# Mutating an antibody Fv against Yaf9

The target is the protein AF-9 homolog (Yaf9) of Schizosaccharomyces pombe.

Target sequence: MAPNTRVSKCQISRPILVGNDAKPLTKEEKEKAPTDHTHTWRIFVEGVDGEDISKWVRKVVFKLHDTYNNPTRTIESPPFEVIETGWGEFDIMVRIFFAPEAHEKALTFYHHLKLHPYGPRMEEMKASGGLVESVQYEEIVFNEPFEYTYKLLSQNPIGDGHGLAVESEPDHPFSQQLEQDEADKLDFAIQEVKKTIEMYKQQVQSLQGQKSSTPVE

Starting Fv, with its heavy chain (HC) and light chain (LC) each numbered sequentially: VH: QVQLVQSGAEVKKPGASVKVSCKASGYTFTSYYMNWVRQAPGQGLEWIGVIYPSRGSTWLDQKFKDRVTITVDKSTSTAYMELSSLRSEDTAVYYCARSGYVQKSGGDYFDYWGQGTLVTVSS VL: EIVLTQSPATLSLSPGERATLSCRASQSVEYSGYSYMNWFQQKPGQPPKLLIHDASNRATGVPSRFSGSGSGTDFTLTISSLEPEDFAVYFCQQYSDWPYTFGGGTKVEIK

This is the structural model for those sequences.
């Protein structure tokens, strides 16, 4: 395979998580935050099962609501996240830029920041003191990738779905309720991952059947 | 074949609201972003915002100051744009436009457009 | 927000002539060798039609007489030999940063 050429009839994918978590500010945190702020929150892009995505992600740009100082946040190394305080829910644009050697265009996701309990587990979130997580699973598909990307991703083959890598946040003290909430977040994320993986497997199989001659398939 | 068919022209008074629909066919509706763009008579194009149909998440240009709501109905493959508190300067043709496949690396460019919906705001 | 300035505003030419349309961005729209700049054609009473994506790539079904070039902040659309159906308004559009923005347009009209 010649250097700096695309690999014909090939698709490689990598799962990522785009999401936020949030909790109400503690009394001490409220004293340090703007008066009208009620929550702390974290928007992020992460690999599944602890994968270090910085090997193929160069930077992530998060565009926040215009009321934030410097609302365009560029994060050039892991963790690809922004931690802030606020009071309202709004949409965040998330643009992922790949390593220059990959010769891939940036990819955009839109995430609705959740601060308040919602969905099927709303009552559980309320009971937890308002600990909220909203995580979407996305599978980035590289169509006919450059040799650089193909080699990099082939060293980490697709296959094993895993739970999320979860790290303790400095502003979230442990409790039994917090431990249960983290477990619930993981269970929810795992179910979303499984559904999304199955949907994408069906799409990939359909596209590969139409193309018929992809040698690595 | 990809097709975006919009609702018909509307005449509104200042202060009213309008809801424009855009029915998609010929592709998997939830796999592509849906955008709204407007064009005032004799003027250029202005991007309004975008929706990620499978998640319902949106980004709206701040110029519209919370007057715009973009939604989808996945069961009918239809996108909606509602503009409230209408002003005479909102008179324009409103377009829906499909863009980038949500999960593939690639460009985010408007490859298919609806026919446009003229919204006229007059007193 | 990125401002796109198109010139000239109007280009009066005859069929068979070469048209050269300019678009300048208020800041670079380039990353990693890709320019996040597109070109659209619009005829009266019709929606815009994508001609060129990412500065130089012709969209499906676009004739080879259309070509795009440029990088950074300066971009050009060229129509090598005008056909009667090419008399229209042409817009550049960037998607490097939000909001996405369009140029004011260049009207190519028959002399």
């Amino acid at each position: 395979m010649a250097p700096n050429t695309r690999v014909s009839k090939c698709q490689i994918s990598r799962p990522i998580l785009v999401g936020n978590d949030a909790k109400p500010l503690t009394k001490e945190e409220k004293e340090k935050a703007p008066t009208d702020h009620t929550h702390t929150w974290r928007i992020f892009v992460e690999g599944v099962d602890g994968e270090d995505i910085s090997k193929w992600v160069r930077k992530v740009v998060f565009k926040l609501h215009d009321t934030y100082n410097n609302p365009t946040r560029t994060i050039e190394s892991p963790p690809f996240e922004v931690i802030e305080t606020g009071w309202g829910e709004f949409d965040i644009m998330v643009r992922i830029f790949f390593a220059p050697e990959a010769h891939e265009k940036a990819l955009t996701f839109y995430h609705h920041l959740k601060l308040h309990p919602y969905g099927p587990r709303m009552e559980e979130m309320k009971a937890s003191g308002g600990l909220v997580e909203s995580v979407q699973y996305e599978e980035i598909v590289f169509n006919e990738p450059f040799e650089y990307t193909y080699k990099l991703l082939s060293q980490n083959p697709i296959g094993d779905g895993h739970g999320l890598a979860v790290e303790s946040e400095p502003d979230h003290p442990f409790s039994q309720q917090l431990e249960q909430d983290e477990a619930d977040k993981l269970d929810f994320a795992i179910q979303e991952v499984k559904k999304t993986i199955e949907m994408y497997k069906q799409q990939v199989q359909s596209l590969q059947g139409q193309k018929s001659s992809t040698p690595v398939e | 074949q990809v097709q975006l068919v919009q609702s018909g022209a509307e005449v509104k008074k200042p202060g009213a609201s309008v809801k424009v629909s855009c029915k998609a066919s010929g592709y998997t509706f939830t796999s592509y972003y849906m955008n709204w763009v407007r064009q005032a008579p004799g003027q250029g194009l202005e991007w309004i915002g975008v929706i990620y149909p499978s998640r319902g998440s949106t980004w709206l240009d701040q110029k519209f100051k919370d007057r715009v709501t973009i939604t989808v109905d996945k069961s009918t493959s239809t996108a909606y744009m509602e503009l409230s508190s209408l002003r005479s300067e909102d008179t324009a043709v409103y377009y829906c436009a499909r863009s980038g496949y949500v999960q593939k690396s690639g460009g985010d460019y408007f490859d298919y457009w609806g026919q446009g919906t003229l919204v006229t705001v007059s007193s | 927000e990125i401002v796109l300035t198109q010139s000239p505003a109007t280009l009066s030419l005859s069929p068979g002539e070469r048209a050269t349309l300019s678009c300048r961005a208020s800041q670079s729209v380039e990353y990693s060798g890709y320019s996040y700049m597109n070109w659209f054609q619009q005829k009266p009473g019709q929606p815009p039609k994508l001609l060129i994506h990412d500065a130089s790539n012709r969209a499906t079904g676009v004739p080879s007489r259309f070509s795009g070039s440029g990088s950074g902040t300066d971009f050009t659309l060229t129509i090598s030999s005008l056909e009667p159906e090419d008399f229209a308004v042409y817009f550049c559009q960037q998607y490097s940063d939000w909001p996405y923005t369009f140029g004011g347009g260049t009207k190519v009209e028959i002399k």

Every structure and binding outcome here is predicted from a modeled interface, not measured.

## Candidate 1: HC Y52H

HC Y52H replaces a CDR-H2 tyrosine that hydrogen-bonds to target E138. The candidate greatly underperforms the starting design in silico and is dropped. Histidine may be too short to reach E138, but no reliable pose emerges to show this.

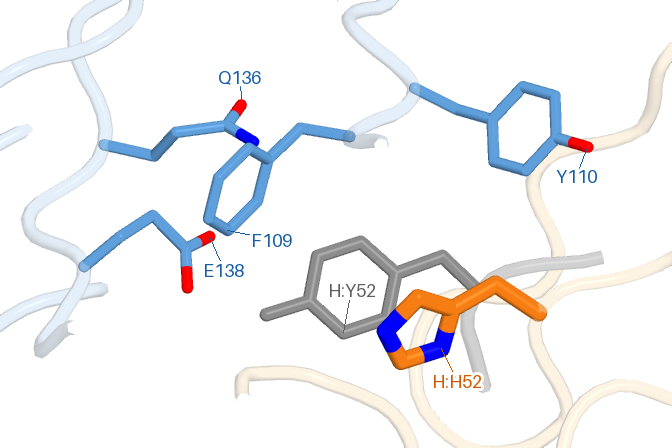
HC Y52H near target Y110, Q136 and E138, with the old side chain gray, the new one orange and target residues blue. Here and below, any dashes link polar atoms that lie close in one sampled model; the text goes by what most predictions agree on, which may be fewer bonds.

## Candidate 2: HC Y33Q, S57I, S105V, G106Y; LC W98N

HC Y33Q, HC S57I and LC W98N replace residues that contact target Y110, and the tryptophan also lies against target K63, M93, R95 and T108. HC S105V removes a hydroxyl bonded to target E104, while HC G106Y adds bulk near target K105.

This set is predicted to destabilize the complex and is discarded. Its pose is uncertain, though losing aromatic packing around target Y110 is a plausible cause.

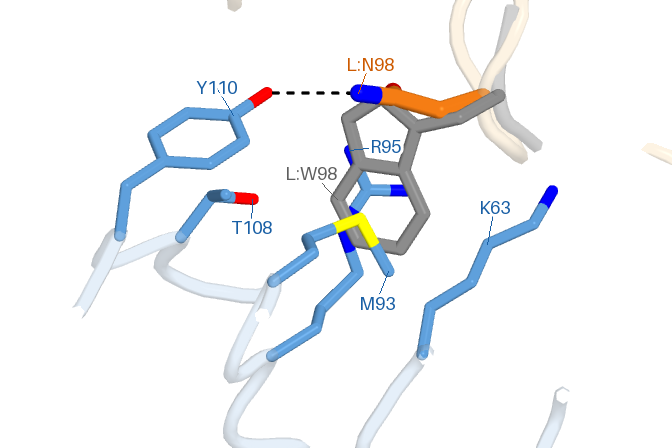
LC W98N with target K63, M93, R95, T108 and Y110.

## Candidate 3: HC S105W; LC Y31S, Y36L, Y100L

HC S105W enlarges the serine bonded to target E104 and V141. LC Y31S, Y36L and Y100L remove tyrosines that hydrogen-bond to target F98, A106 and R95, respectively.

The candidate underperforms by a wide margin in silico, so the starting design stays. Without a trustworthy pose, crowding by tryptophan cannot be told apart from loss of the tyrosine contacts.

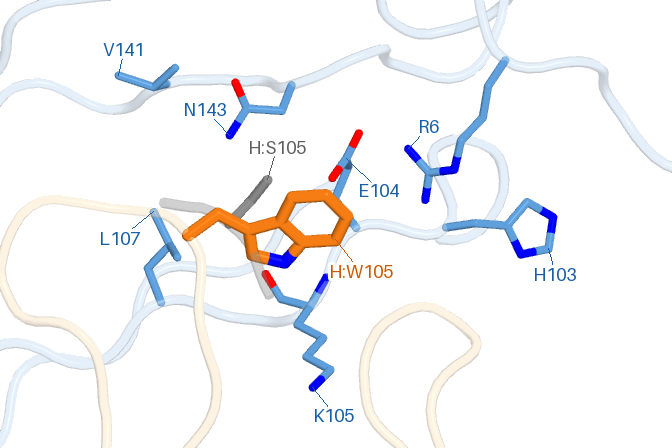
HC S105W with target E104, L107, V141 and N143.

## Candidate 4: HC Y52N, K104R, S105T; LC S32N, G33D

HC Y52N, K104R and S105T alter residues touching target E138, V141 and E104, respectively. LC S32N changes a contact with target P100, and LC G33D replaces a glycine with no lasting contact.

Together they are predicted to stabilize the complex slightly, giving the best design so far. The pose shifts: HC T105 keeps the bond to target E104 and packs against F98 and F142, HC R104 reaches target P173 and F174, and LC D97 gains a salt bridge to target K63. These gains may offset the bond to target E138 that HC N52 no longer makes, so that bond does not appear essential.

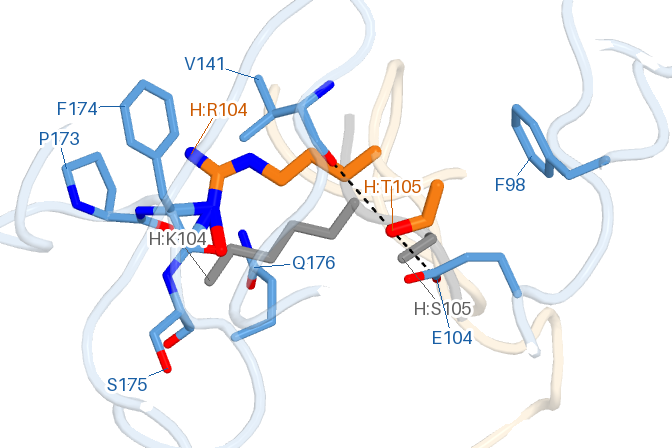
HC S105T and K104R with target F98, E104, V141 and F174, the old binder overlaid on the new pose.

## Candidate 5: HC S31D, T105V, G107S

HC T105V swaps a hydroxyl for a methyl beside target F98, E104 and F142. HC G107S changes a glycine that grazes target K105, and HC S31D a serine with no regular partner.

The candidate slightly outperforms the best design so far in silico and takes its place. HC V105 packs against target F98, E104 and F142 and pairs with the V141 backbone. The phenylalanines may favor a nonpolar neighbor, although valine's effect is not isolated.

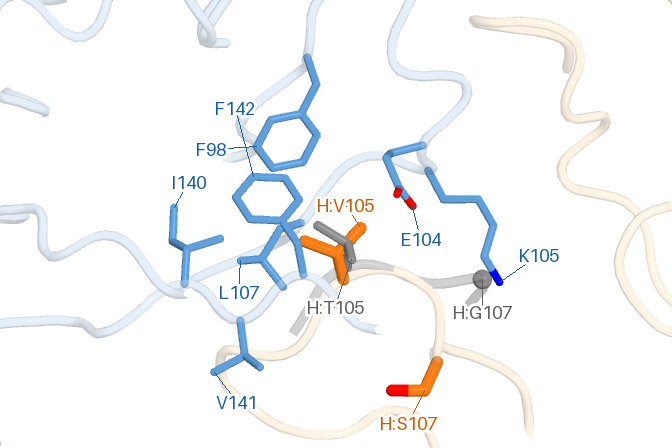
HC T105V and G107S with target F98, E104, K105 and F142.

## Candidate 6: HC Q103I, R104T

HC Q103I replaces a glutamine that touches target F109 and hydrogen-bonds to E138 and the V141 backbone. HC R104T removes an arginine now salt-bridged to target E182.

Predicted stability is about unchanged, and the pair is not kept. HC I103 retains the backbone bond and meets target V141, F174 and L178, while HC T104 makes only glancing contact. New packing may simply balance lost polar contacts.

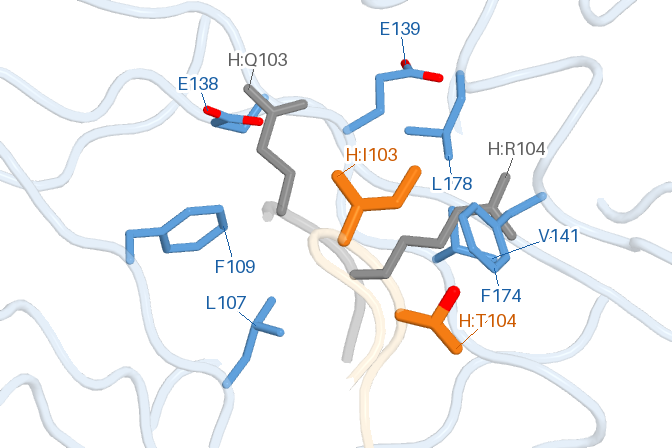
HC Q103I and R104T with target E138, V141, F174 and L178.

## Candidate 7: HC D31S, S99G, G100S

HC D31S, S99G and G100S all change residues without persistent target contacts. The candidate roughly ties the best design so far in silico and is set aside. HC S31 only brushes target E179 and A183, and the other two still lack partners, which fits a neutral result.

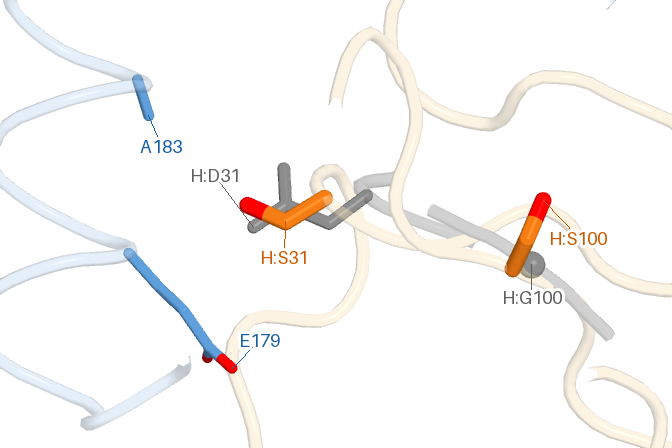
HC D31S and G100S with target E179 and A183.

## Candidate 8: HC Q103I

HC Q103I alone removes the side chain that contacts target F109 and E138. It leaves predicted stability about the same and is not adopted. Isoleucine rests against target F174 and keeps the backbone bond to V141, suggesting that the main chain matters more here than the side chain.

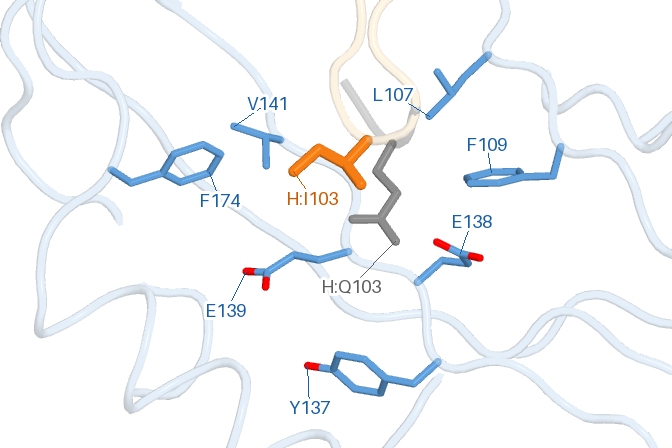
HC Q103I with target F109, E138, V141 and F174.

## Candidate 9: HC R104T

HC R104T alone replaces the arginine paired with target E182. This mutation is predicted to stabilize the complex and is carried forward.

Threonine lies against target P173, while HC Q103 loses its contacts with target E138. The contacts do not readily explain the gain. Perhaps a short, β-branched residue favors the extended backbone that pairs with target V141.

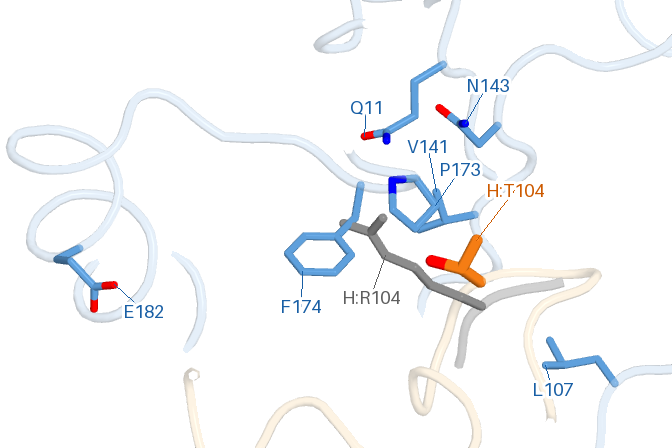
HC R104T with target V141, P173, F174 and E182.

## Candidate 10: HC D31S, S99G, G100E, V102T, Q103I

HC D31S, S99G and G100E change residues with no stable contacts. HC V102T alters a valine that skims target L107 and F109, and HC Q103I a glutamine paired with the target V141 backbone.

In silico, this candidate far outperforms the best design so far and succeeds it. HC I103 keeps its backbone bond, and HC V105 gains one to target N143. HC E100 lightly touches target R95, and HC T102 stays peripheral. A better-seated loop or charge attraction to R95 could contribute, but no single mutation can be credited.

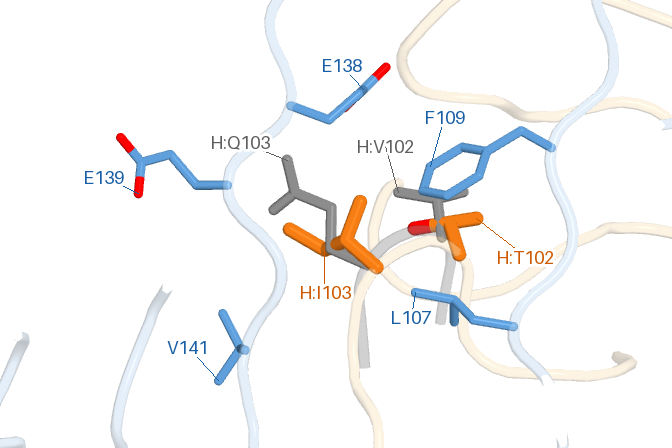
HC Q103I and V102T with target L107, F109 and V141.

## Candidate 11: HC Q62R; LC M37L, N38A

HC Q62R changes a framework residue that grazes target H65. LC M37L and N38A alter residues with no sustained target contact.

The set is predicted to destabilize the complex slightly and is dropped. HC R62 bonds to target H65 and forms a salt bridge with D66, but the bonds from HC V105 to target N143 and LC Y95 to target K105 disappear. The LC mutations may disturb the support beneath the loops.

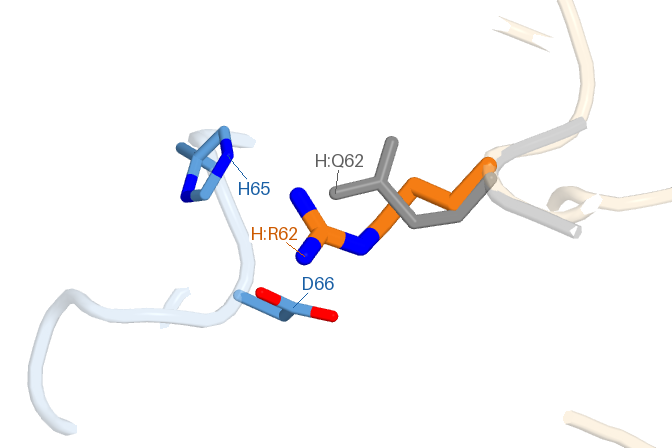
HC Q62R with target H65 and D66, the old binder overlaid on the new pose.

## Candidate 12: HC W59Y, V105L, Y109D; LC Y31F, N32V

HC W59Y changes a ring against target D91, M93 and Y110, and LC Y31F one against target K59 and F97. HC V105L enlarges the valine beside target F98 and F142. HC Y109D replaces a faint contact with target K105, and LC N32V removes an amide bonded to the target F98 backbone.

The candidate performs about level in silico and is not kept. HC Y59, HC L105 and LC F31 preserve their predecessors' packing, and LC V32 meets target P100. Similar chemistry probably does a similar job.

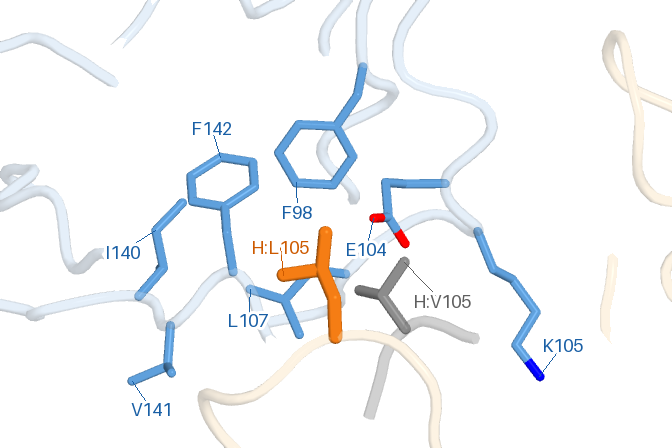
HC V105L with target F98, E104, L107 and F142.

## Candidate 13: HC S54N, Q62R, Y109A, Y112I; LC N32T

HC Q62R and Y109A replace marginal contacts with target H65 and K105, respectively, while HC S54N and Y112I change residues without regular partners. LC N32T replaces the asparagine bonded to target F98.

A slight predicted stabilization makes this the best design so far. HC R62 hydrogen-bonds to target H65, LC T32 rests on target P100, HC T104 meets target V141, and the HC S107 backbone bonds to target K105. Together these may outweigh the lost backbone bond to target N143.

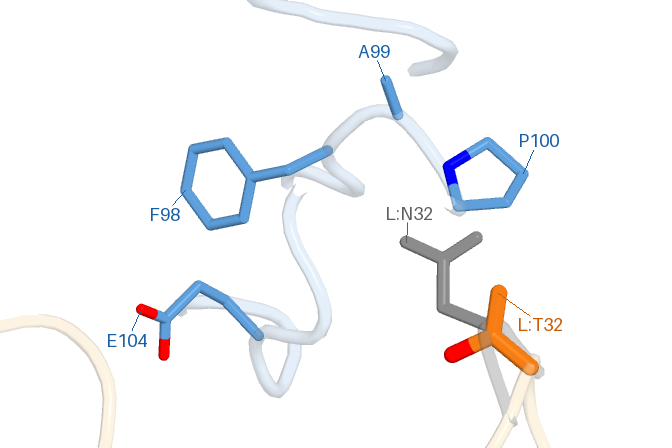
LC N32T with target F98, A99 and P100.

## Candidate 14: HC N54S, A109H; LC T32Q

LC T32Q lengthens the side chain on target P100. HC N54S and A109H change residues that lack lasting contacts.

The mutations are predicted to destabilize the complex severely and are rejected. The pose shifts, LC Q32 lies against target K59 and F97, and HC S57 and W59 lose contacts with target Y110 and M93, respectively. Disrupting that patch may explain the drop, though the responsible mutation is unclear.

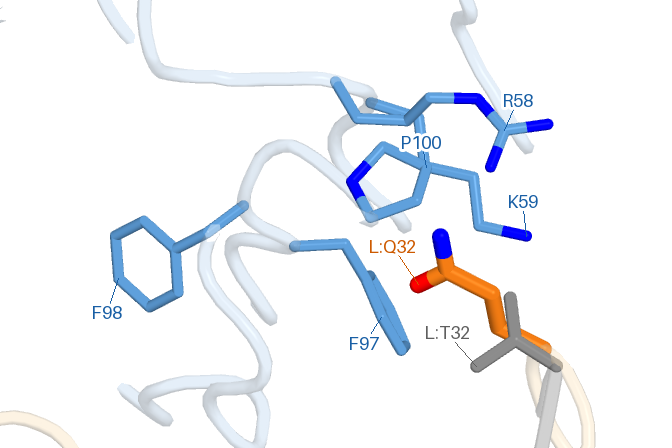
LC T32Q with target K59, F97 and P100, the old binder overlaid on the new pose.

## Candidate 15: LC Y34D

LC Y34D replaces a tyrosine that lies across target H103, E104 and K105 and bonds to the H103 backbone. The candidate underperforms in silico and is discarded. Aspartate scarcely reaches target K105, and HC S57 loses its hold on target Y110. A short carboxylate probably cannot replace the ring's broad surface and reach.

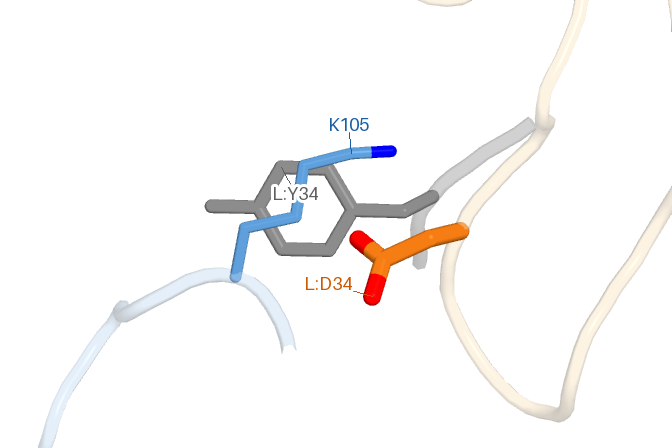
LC Y34D with target K105, the old binder overlaid on the new pose.

## The final design

Candidate 13 is the overall best and far outperforms the starting design in silico, with a confidently modeled interface. It carries HC Y52N, S54N, Q62R, S99G, G100E, V102T, Q103I, K104T, S105V, G107S, Y109A and Y112I, plus LC S32T and G33D.

Final sequence: VH: QVQLVQSGAEVKKPGASVKVSCKASGYTFTSYYMNWVRQAPGQGLEWIGVINPNRGSTWLDRKFKDRVTITVDKSTSTAYMELSSLRSEDTAVYYCARGEYTITVGSDAFDIWGQGTLVTVSS VL: EIVLTQSPATLSLSPGERATLSCRASQSVEYTDYSYMNWFQQKPGQPPKLLIHDASNRATGVPSRFSGSGSGTDFTLTISSLEPEDFAVYFCQQYSDWPYTFGGGTKVEIK

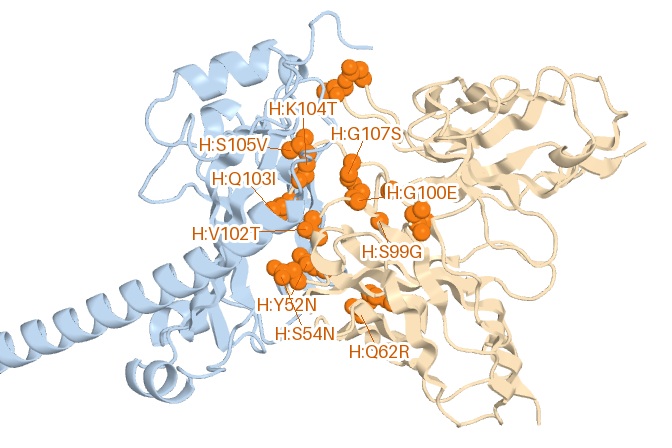
The final complex, with the target pale blue, the binder pale orange and side chains that differ from the start as orange spheres.

## What Yaf9 wants from a binder

The predictions favor a CDR-H3 whose backbone pairs with target V141 through HC positions 103 and 105. HC 103 accepts glutamine or isoleucine, and HC 104 prefers threonine to arginine, the only gain traced to a single mutation. At HC 105, a modest nonpolar side chain such as valine or leucine appears to suit target F98 and F142.

They also favor keeping aromatic cover: HC Y33, HC W59 and LC W98 around target Y110, LC Y31 on target K59 and F97, and LC Y34 across target H103 to K105. Swapping one ring for another seems tolerated at HC 59 and LC 31. In the final model, acidic LC D54 and D97 pair with target K105 and K63, HC R55 pairs with target E138, and compact LC T32 sits on target P100.

The predictions argue against LC Y34D and HC Y52H, each unfavorable alone. Stripping several interface aromatics, or placing tryptophan at HC 105 or glutamine at LC 32, also looks risky, although that evidence comes only from combined mutations.